User: The target is a transporter substrate-binding domain-containing protein from Psychromonas.

Target sequence: MTSFLRNIAFIFIMFSSISNAQVFERLPVKFVTEANYYPFEFFSKSKKIEGFDIDIAKAICDQVNLQCSFEHHRFDGLLQTLQFGRYDAAIAALDITKERLKVVDFSDSYYKTAPVFISKEGLQGEFSLAGKFIGVQSNSSNQNYLSLSSKGKSYIVPYFSSQAALEDLKQHKIDAVFADFAVVNNFLSKQSPDTKLVITHTEAVFVTEFSKGYGIAVKKGNNNLRERLNIGLKLIIENGTYKNIYQQYFPSYE

Starting minibinder: MSEDEKRRKRQRLYAIAFRLAKRYGGDDEERRQEILRILVEIIQQGDDLDEDYLEDKLKEALRQ

In silico complex, binder last:
Amino acid sequence: MTSFLRNIAFIFIMFSSISNAQVFERLPVKFVTEANYYPFEFFSKSKKIEGFDIDIAKAICDQVNLQCSFEHHRFDGLLQTLQFGRYDAAIAALDITKERLKVVDFSDSYYKTAPVFISKEGLQGEFSLAGKFIGVQSNSSNQNYLSLSSKGKSYIVPYFSSQAALEDLKQHKIDAVFADFAVVNNFLSKQSPDTKLVITHTEAVFVTEFSKGYGIAVKKGNNNLRERLNIGLKLIIENGTYKNIYQQYFPSYE
Amino acid sequence: MSEDEKRRKRQRLYAIAFRLAKRYGGDDEERRQEILRILVEIIQQGDDLDEDYLEDKLKEALRQ
């Protein structure tokens, strides 16, 4: 008996598990946004929709072979456009909230920030808010929070955009603005060094029921698009693309 | 016009807007907020306004 025949019985064809790169079929995706919320989405001088949200969405789309386009719509009714099938996804600095989850699904969170006050002289606690005129973006989580927490002691002035409120503050027409830190910080970065505006942090950062971060909205039940967006988001975080985009828009944020 | 005068003028108009929102929206918070949004947008277009003008523009906007 030859040992050769016994040795043949021990030869396994070990198929290495070749880790296949995920292959994604090409898919057109129509995004809707409100291009009036600098630095997240805005119109450039050439009338193109640009911003942090747009660059994140484009990077996600590139990773997972989505052919993405972007159109402007008013913030009111933005999520309804998904329900009626006019657009496939929405990216517009949208807080993931319980109320919105009743009508849309969201990607994983791609951004978190805390709201702050900005004013000419700073604010000292909640008692310094009495009688003040405080600008907020209308129909925002910041408006809802501040309207409830002020208990009618302050004038919560609803603007169509944070930029309009910040411009009135700069002109000393209102006392403060309450907006996301990233928006305020980028506004300040564009002001002359002589601009005397002060950021005041508040306990609003600890309101957890409204603060799951920003997500990409999709039509409720569209799990295929939602999961594909999540894969793309994970990939851009892992490969450093997210960090590069983030640093481009928020360079002093650490 | 001084920065204090600009602030007082604008804030007088906003105080009028809150009063009109209470008048036309009553105890309906969502309605008051909608009315405030309309009036704030009108006020941003000009500071030299009065209550009669704001009320007329509000009534015009609510008919649409």

Advisor: Every structure and change in binding described here is predicted, not measured.

User: In the first round, is the binder's arginine 37 to alanine a gain-of-affinity swap?

Advisor: No, it reduces predicted affinity. On helix 2, Arg37 rests against the target's Ser138 and hydrogen-bonds to Asn139. Alanine touches target Pro158 instead, which apparently does not compensate. The starting design remains the parent sequence.

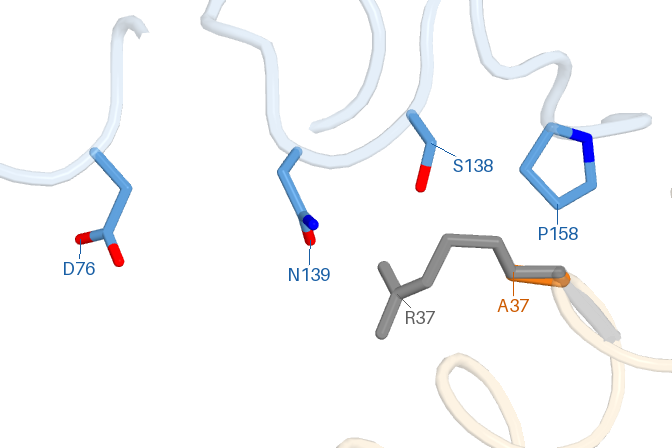
Arginine 37 to alanine near target Ser138, Asn139 and Pro158, with the old side chain gray, the new one orange and the target blue. Only one of the repeated predictions is pictured each time, with dashes for its possible hydrogen bonds; only those that persist from model to model count as bonds in the text.

User: Do glutamine 33 to leucine and leucine 36 to isoleucine undermine what the parent sequence does well?

Advisor: Yes, they weaken predicted binding. Isoleucine still meets the target's Pro158, but leucine only grazes Gln143, a target residue that the glutamine hydrogen-bonds to. That lost bond may be the cost, though the swaps are not separated.

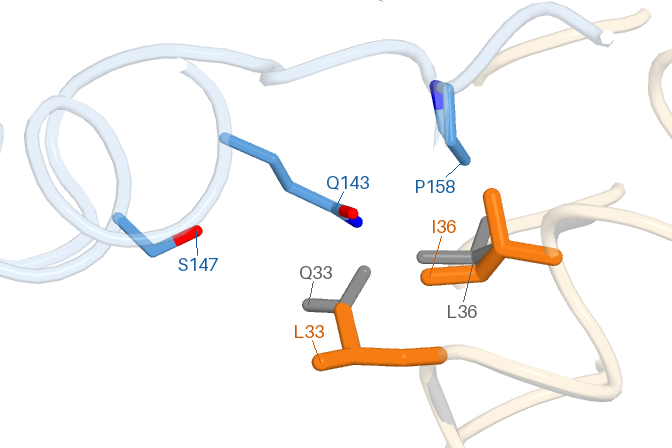
Glutamine 33 to leucine and leucine 36 to isoleucine, near target Gln143 and Pro158.

User: Is arginine 10 to leucine harmful or helpful to the complex?

Advisor: Harmful, as modelled. Leucine on helix 1 keeps contact with target Lys173 and removes a like-charge pairing, but gives up the salt bridge to Asp168. The binder's Tyr14 also loses its hydrogen bond to that aspartate. The salt bridge seems to outweigh the repulsion.

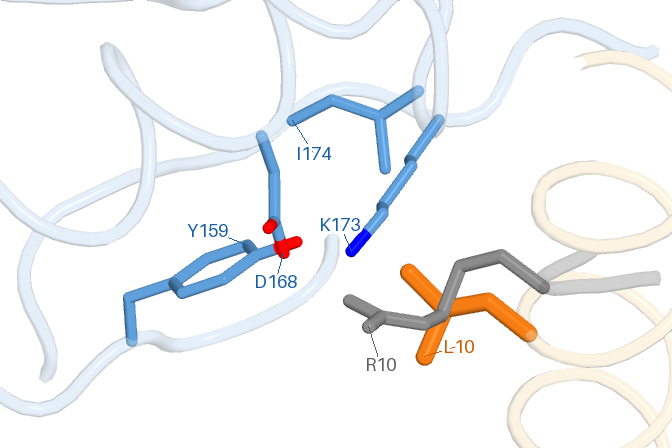
Arginine 10 to leucine, near target Asp168 and Lys173.

User: Does tyrosine 14 to methionine gain affinity?

Advisor: No, predicted affinity falls sharply. Tyr14 nestles among the target's Phe133, Val157, Tyr159 and Ile174, and hydrogen-bonds to Tyr159 and Asp168. With methionine the binder cannot be placed reliably, so any explanation is tentative, but a flexible chain may substitute poorly for a ring.

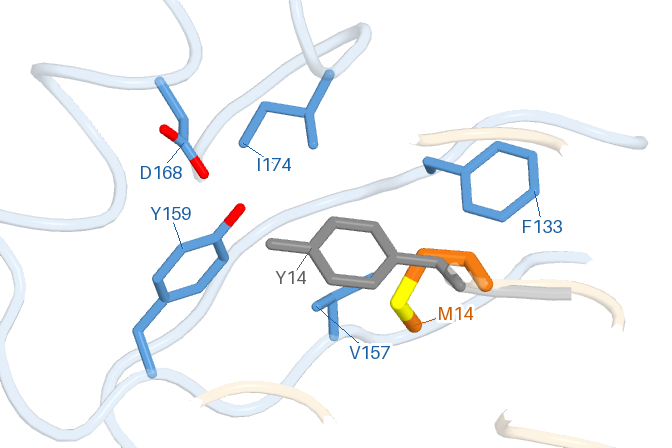
Tyrosine 14 to methionine, overlaid on the parent's pose near target Phe133, Val157 and Tyr159.

User: Does phenylalanine 18 to tyrosine undermine the parent sequence?

Advisor: Yes, severely, by prediction. The ring stays against target Tyr155 and Ile156, and even adds a hydrogen bond to the Ile156 backbone. Elsewhere, the binder's Asp47 loses its salt bridge to target Lys173. These contacts do not readily explain so large a drop.

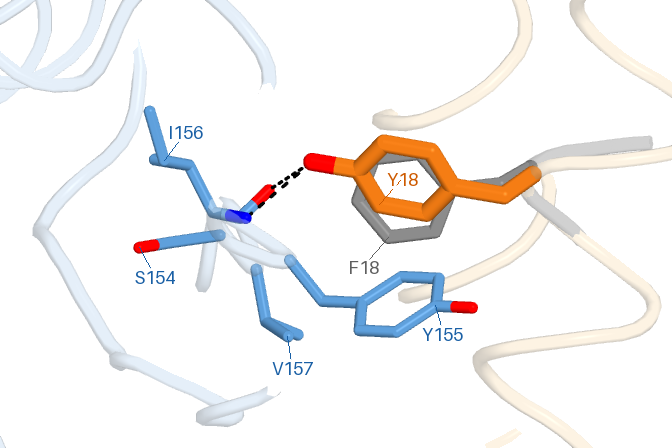
Phenylalanine 18 to tyrosine, near target Tyr155 and Ile156.

User: Are tyrosine 14 to leucine and valine 40 to isoleucine harmful or helpful?

Advisor: Very harmful to the computed complex. Of the tyrosine's target partners, leucine keeps only Phe133. Isoleucine on helix 2 retains target Val157 and Tyr159 but loses Pro158. New contacts from the binder's Phe18 and Gln44 do not rescue the pair.

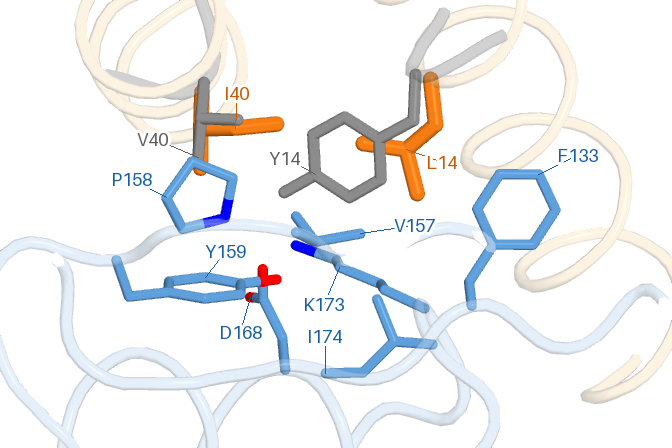
Tyrosine 14 to leucine and valine 40 to isoleucine, near target Phe133, Val157 and Pro158.

User: Do lysine 6 to methionine and glutamine 11 to methionine raise affinity?

Advisor: No, it is predicted to fall. Position 6 goes from no lasting contact to brushing target Lys173. Met11 keeps target Phe133 and adds Ile174, but loses glutamine's hydrogen bond to Asp175. The binder's Tyr14 meanwhile loses Ile174, so the methionine may be competing for that surface.

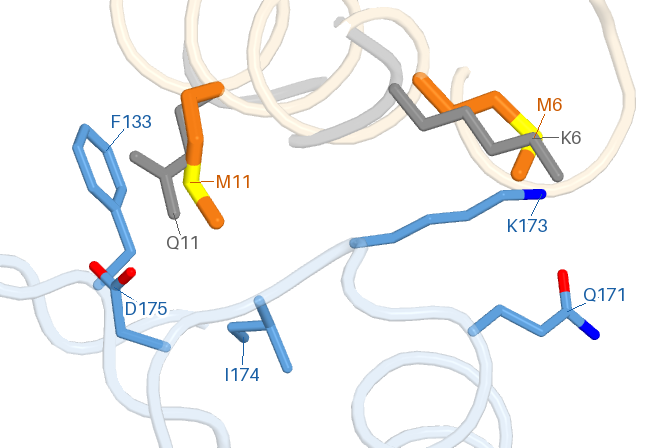
Glutamine 11 and lysine 6 to methionine, near target Phe133, Lys173, Ile174 and Asp175.

User: Does tyrosine 14 to histidine undermine the parent sequence?

Advisor: Yes, predicted binding is far weaker, and no dependable pose emerges. Histidine is aromatic, but probably too small and polar for the hydrophobic patch the tyrosine covers.

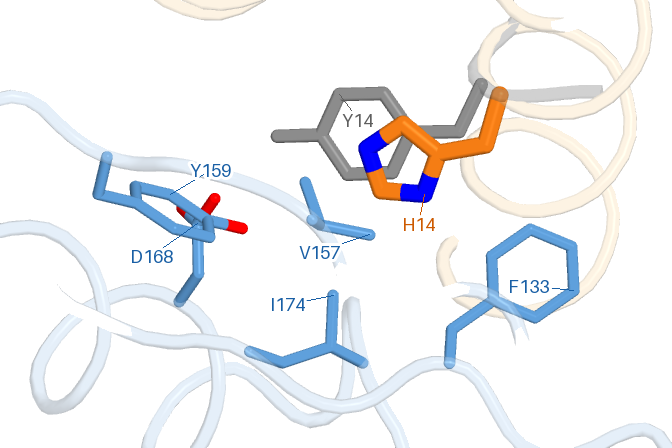
Tyrosine 14 to histidine, overlaid on the parent's pose near target Phe133, Val157 and Ile174.

User: Is glutamine 11 to asparagine harmful or helpful?

Advisor: Strongly harmful in the prediction. The shorter amide still touches target Phe133 but no longer bonds to Asp175. The binder's Tyr14 also loses target Asp168 and Ile174, and the Asp47 salt bridge disappears. Glutamine's reach may help seat its neighbours.

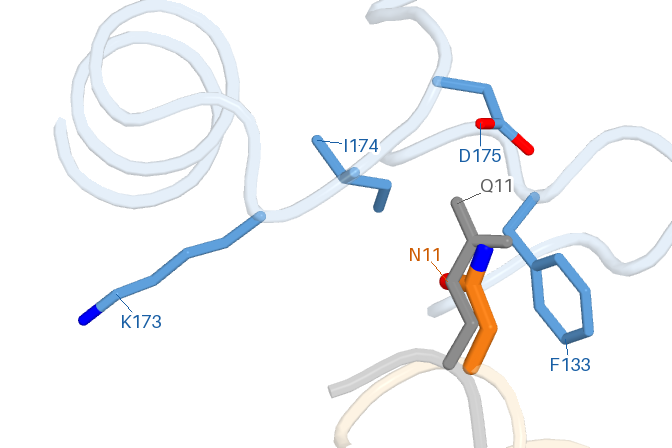
Glutamine 11 to asparagine, near target Phe133 and Asp175.

User: Are lysine 6 to leucine and phenylalanine 18 to methionine gain-of-affinity swaps?

Advisor: No, together they lower computed affinity. Neither residue at position 6 holds on to the target, while Met18 keeps target Tyr155 but loses Ile156. The missing ring is the likelier cause, though it is not tested alone.

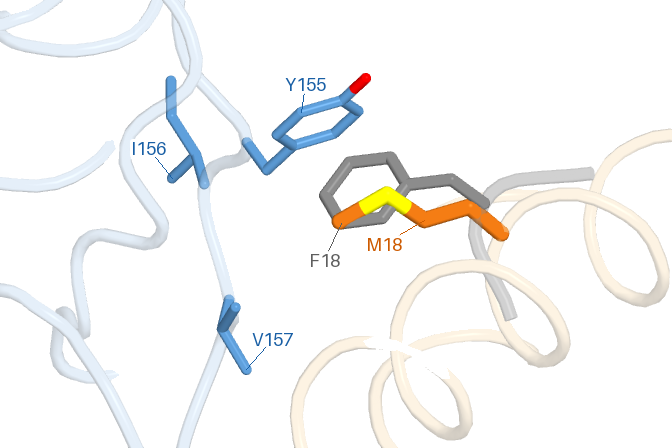
Phenylalanine 18 to methionine, near target Tyr155 and Ile156.

User: Do arginine 10 to glutamine and tyrosine 14 to isoleucine undermine the parent sequence?

Advisor: Yes, heavily, according to the prediction, which finds no trustworthy placement for the binder. The pair removes both the charge that pairs with target Asp168 and the ring beside Phe133 and Val157, and either loss could contribute.

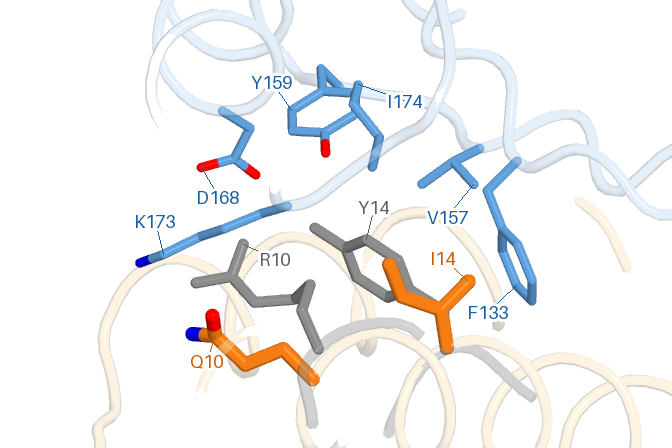
Arginine 10 to glutamine and tyrosine 14 to isoleucine, overlaid on the parent's pose near target Phe133, Val157 and Asp168.

User: Is alanine 15 to lysine harmful or helpful?

Advisor: Helpful, as modelled. Alanine scarcely reaches the target's Phe133, whereas lysine lies against both Phe133 and Tyr155. Its long hydrocarbon stem probably suits those rings, and a positive charge can also interact well with aromatic faces. The binder's Glu3 gains a hydrogen bond to target His172 too. This becomes the parent sequence.

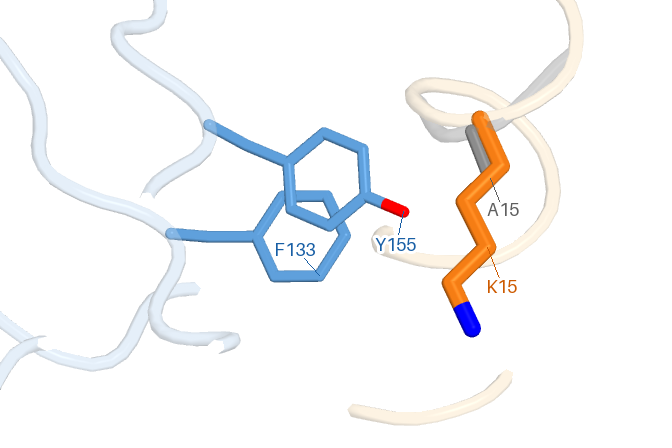
Alanine 15 to lysine, near target Phe133 and Tyr155.

User: Do tyrosine 14 to phenylalanine and arginine 37 to alanine gain affinity?

Advisor: Yes, predicted affinity improves. Phe14 gives up the contact and hydrogen bond with target Tyr159 but keeps Phe133, Val157 and Ile174. Position 37 trades target Ser138 for Pro158 and Phe160, and the binder's Glu41 now meets Phe160 too.

The alanine swap does worse alone in the starting design, but in this parent Arg37 already lacks its bond to target Asn139, so there may be less to lose. Neither swap can take sole credit, and both join the parent sequence.

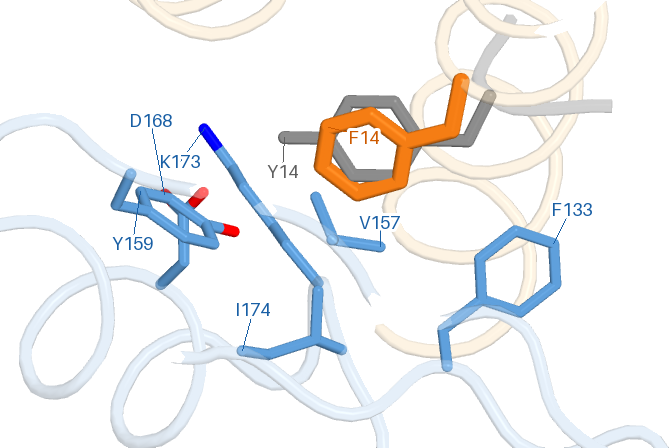
Tyrosine 14 to phenylalanine, near target Phe133, Val157, Tyr159 and Ile174.

User: Do arginine 7 to aspartate and glutamate 34 to isoleucine undermine the parent sequence?

Advisor: Yes, the predicted loss is large. Arg7 skims target His172, Lys173 and Asp175, while aspartate settles against His172. Position 34 makes no persistent contact either way. A negative charge near target Asp175 might be unwelcome, but the contacts leave the result largely unexplained.

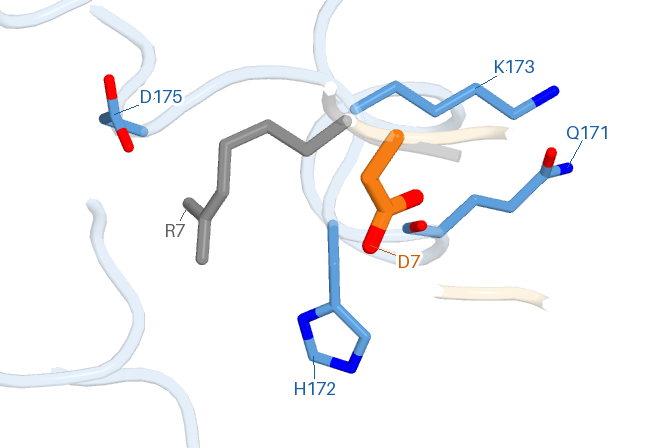
Arginine 7 to aspartate, near target His172, Lys173 and Asp175.

User: Are glycine 25 to alanine and aspartate 52 to glutamate harmful or helpful?

Advisor: Neither; the prediction is roughly neutral. These positions, on helices 1 and 3, do not engage the target before or after, although the binder's Phe18 picks up target Val157. The parent sequence stays as it is.

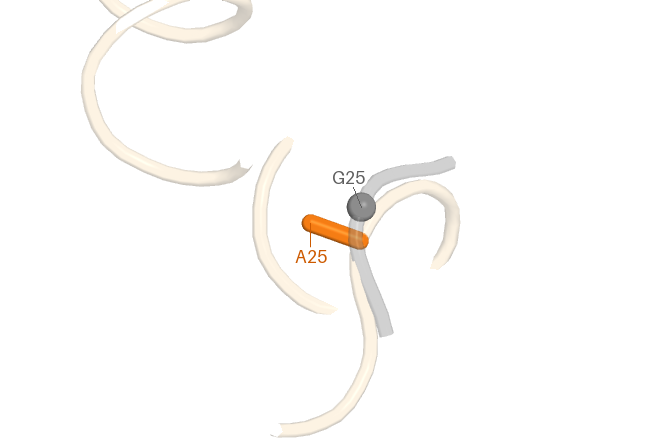
Glycine 25 to alanine, with no target residue close enough to draw.

User: Is phenylalanine 14 to tryptophan a gain-of-affinity swap?

Advisor: No, it greatly reduces predicted affinity. Tryptophan keeps target Phe133, Val157 and Ile174 and adds Lys173, so lost contacts are not the explanation. The double ring may be too bulky to sit comfortably.

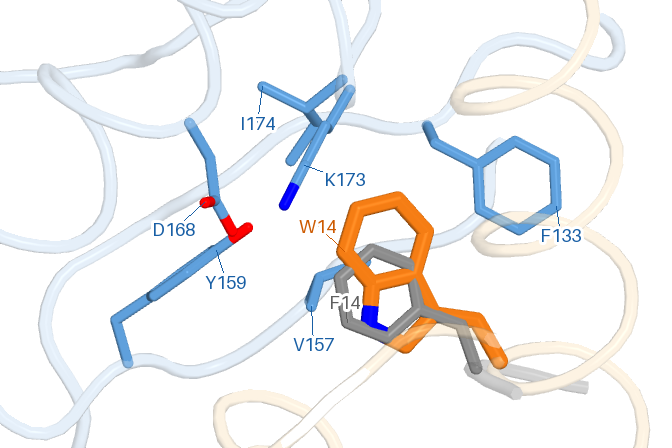
Phenylalanine 14 to tryptophan, near target Phe133, Val157, Lys173 and Ile174.

User: Which design is best overall?

Advisor: The one combining alanine 15 to lysine, tyrosine 14 to phenylalanine and arginine 37 to alanine. It is predicted to bind far better than the start, with a confidently modelled interface.

Final sequence: MSEDEKRRKRQRLFKIAFRLAKRYGGDDEERRQEILAILVEIIQQGDDLDEDYLEDKLKEALRQ

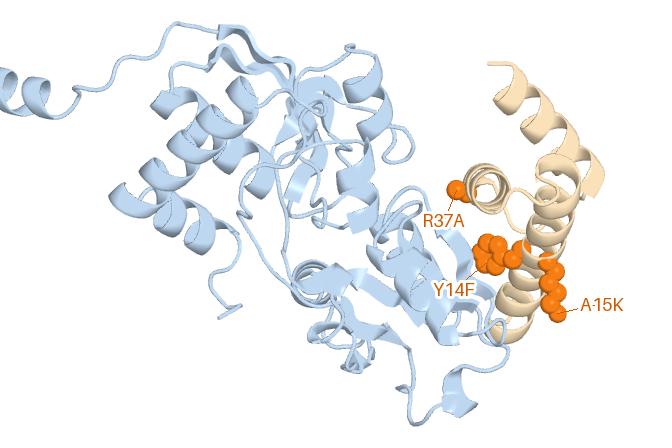
The final complex, with the target pale blue, the binder pale orange and side chains that differ from the start as orange spheres.

User: What does this target want from a binder?

Advisor: On helix 1, the predictions favor a six-membered aromatic ring at position 14, against target Phe133, Val157 and Ile174. Lys15 and Phe18 extend that packing to target Tyr155. Beside them, the preferred residues are arginine at 10, paired with target Asp168, and glutamine at 11, against Phe133.

On helix 2, the favored design lays Leu36, Ala37, Val40, Glu41 and Gln44 along the target's Val157 to Phe160, with alanine at 37 supported only alongside Phe14 and Lys15. Around this core, the binder's Gln33 hydrogen-bonds to target Gln143, Glu3 hydrogen-bonds to His172, and Asp47 pairs with Lys173.

The predictions argue against non-aromatic residues, histidine or tryptophan at 14, tyrosine at 18, asparagine at 11 and leucine at 10. Aspartate at 7 and hydrophobic replacements at 11 and 33 are also suspect, though seen only in paired swaps. An extra contact alone is no guarantee of better predicted binding.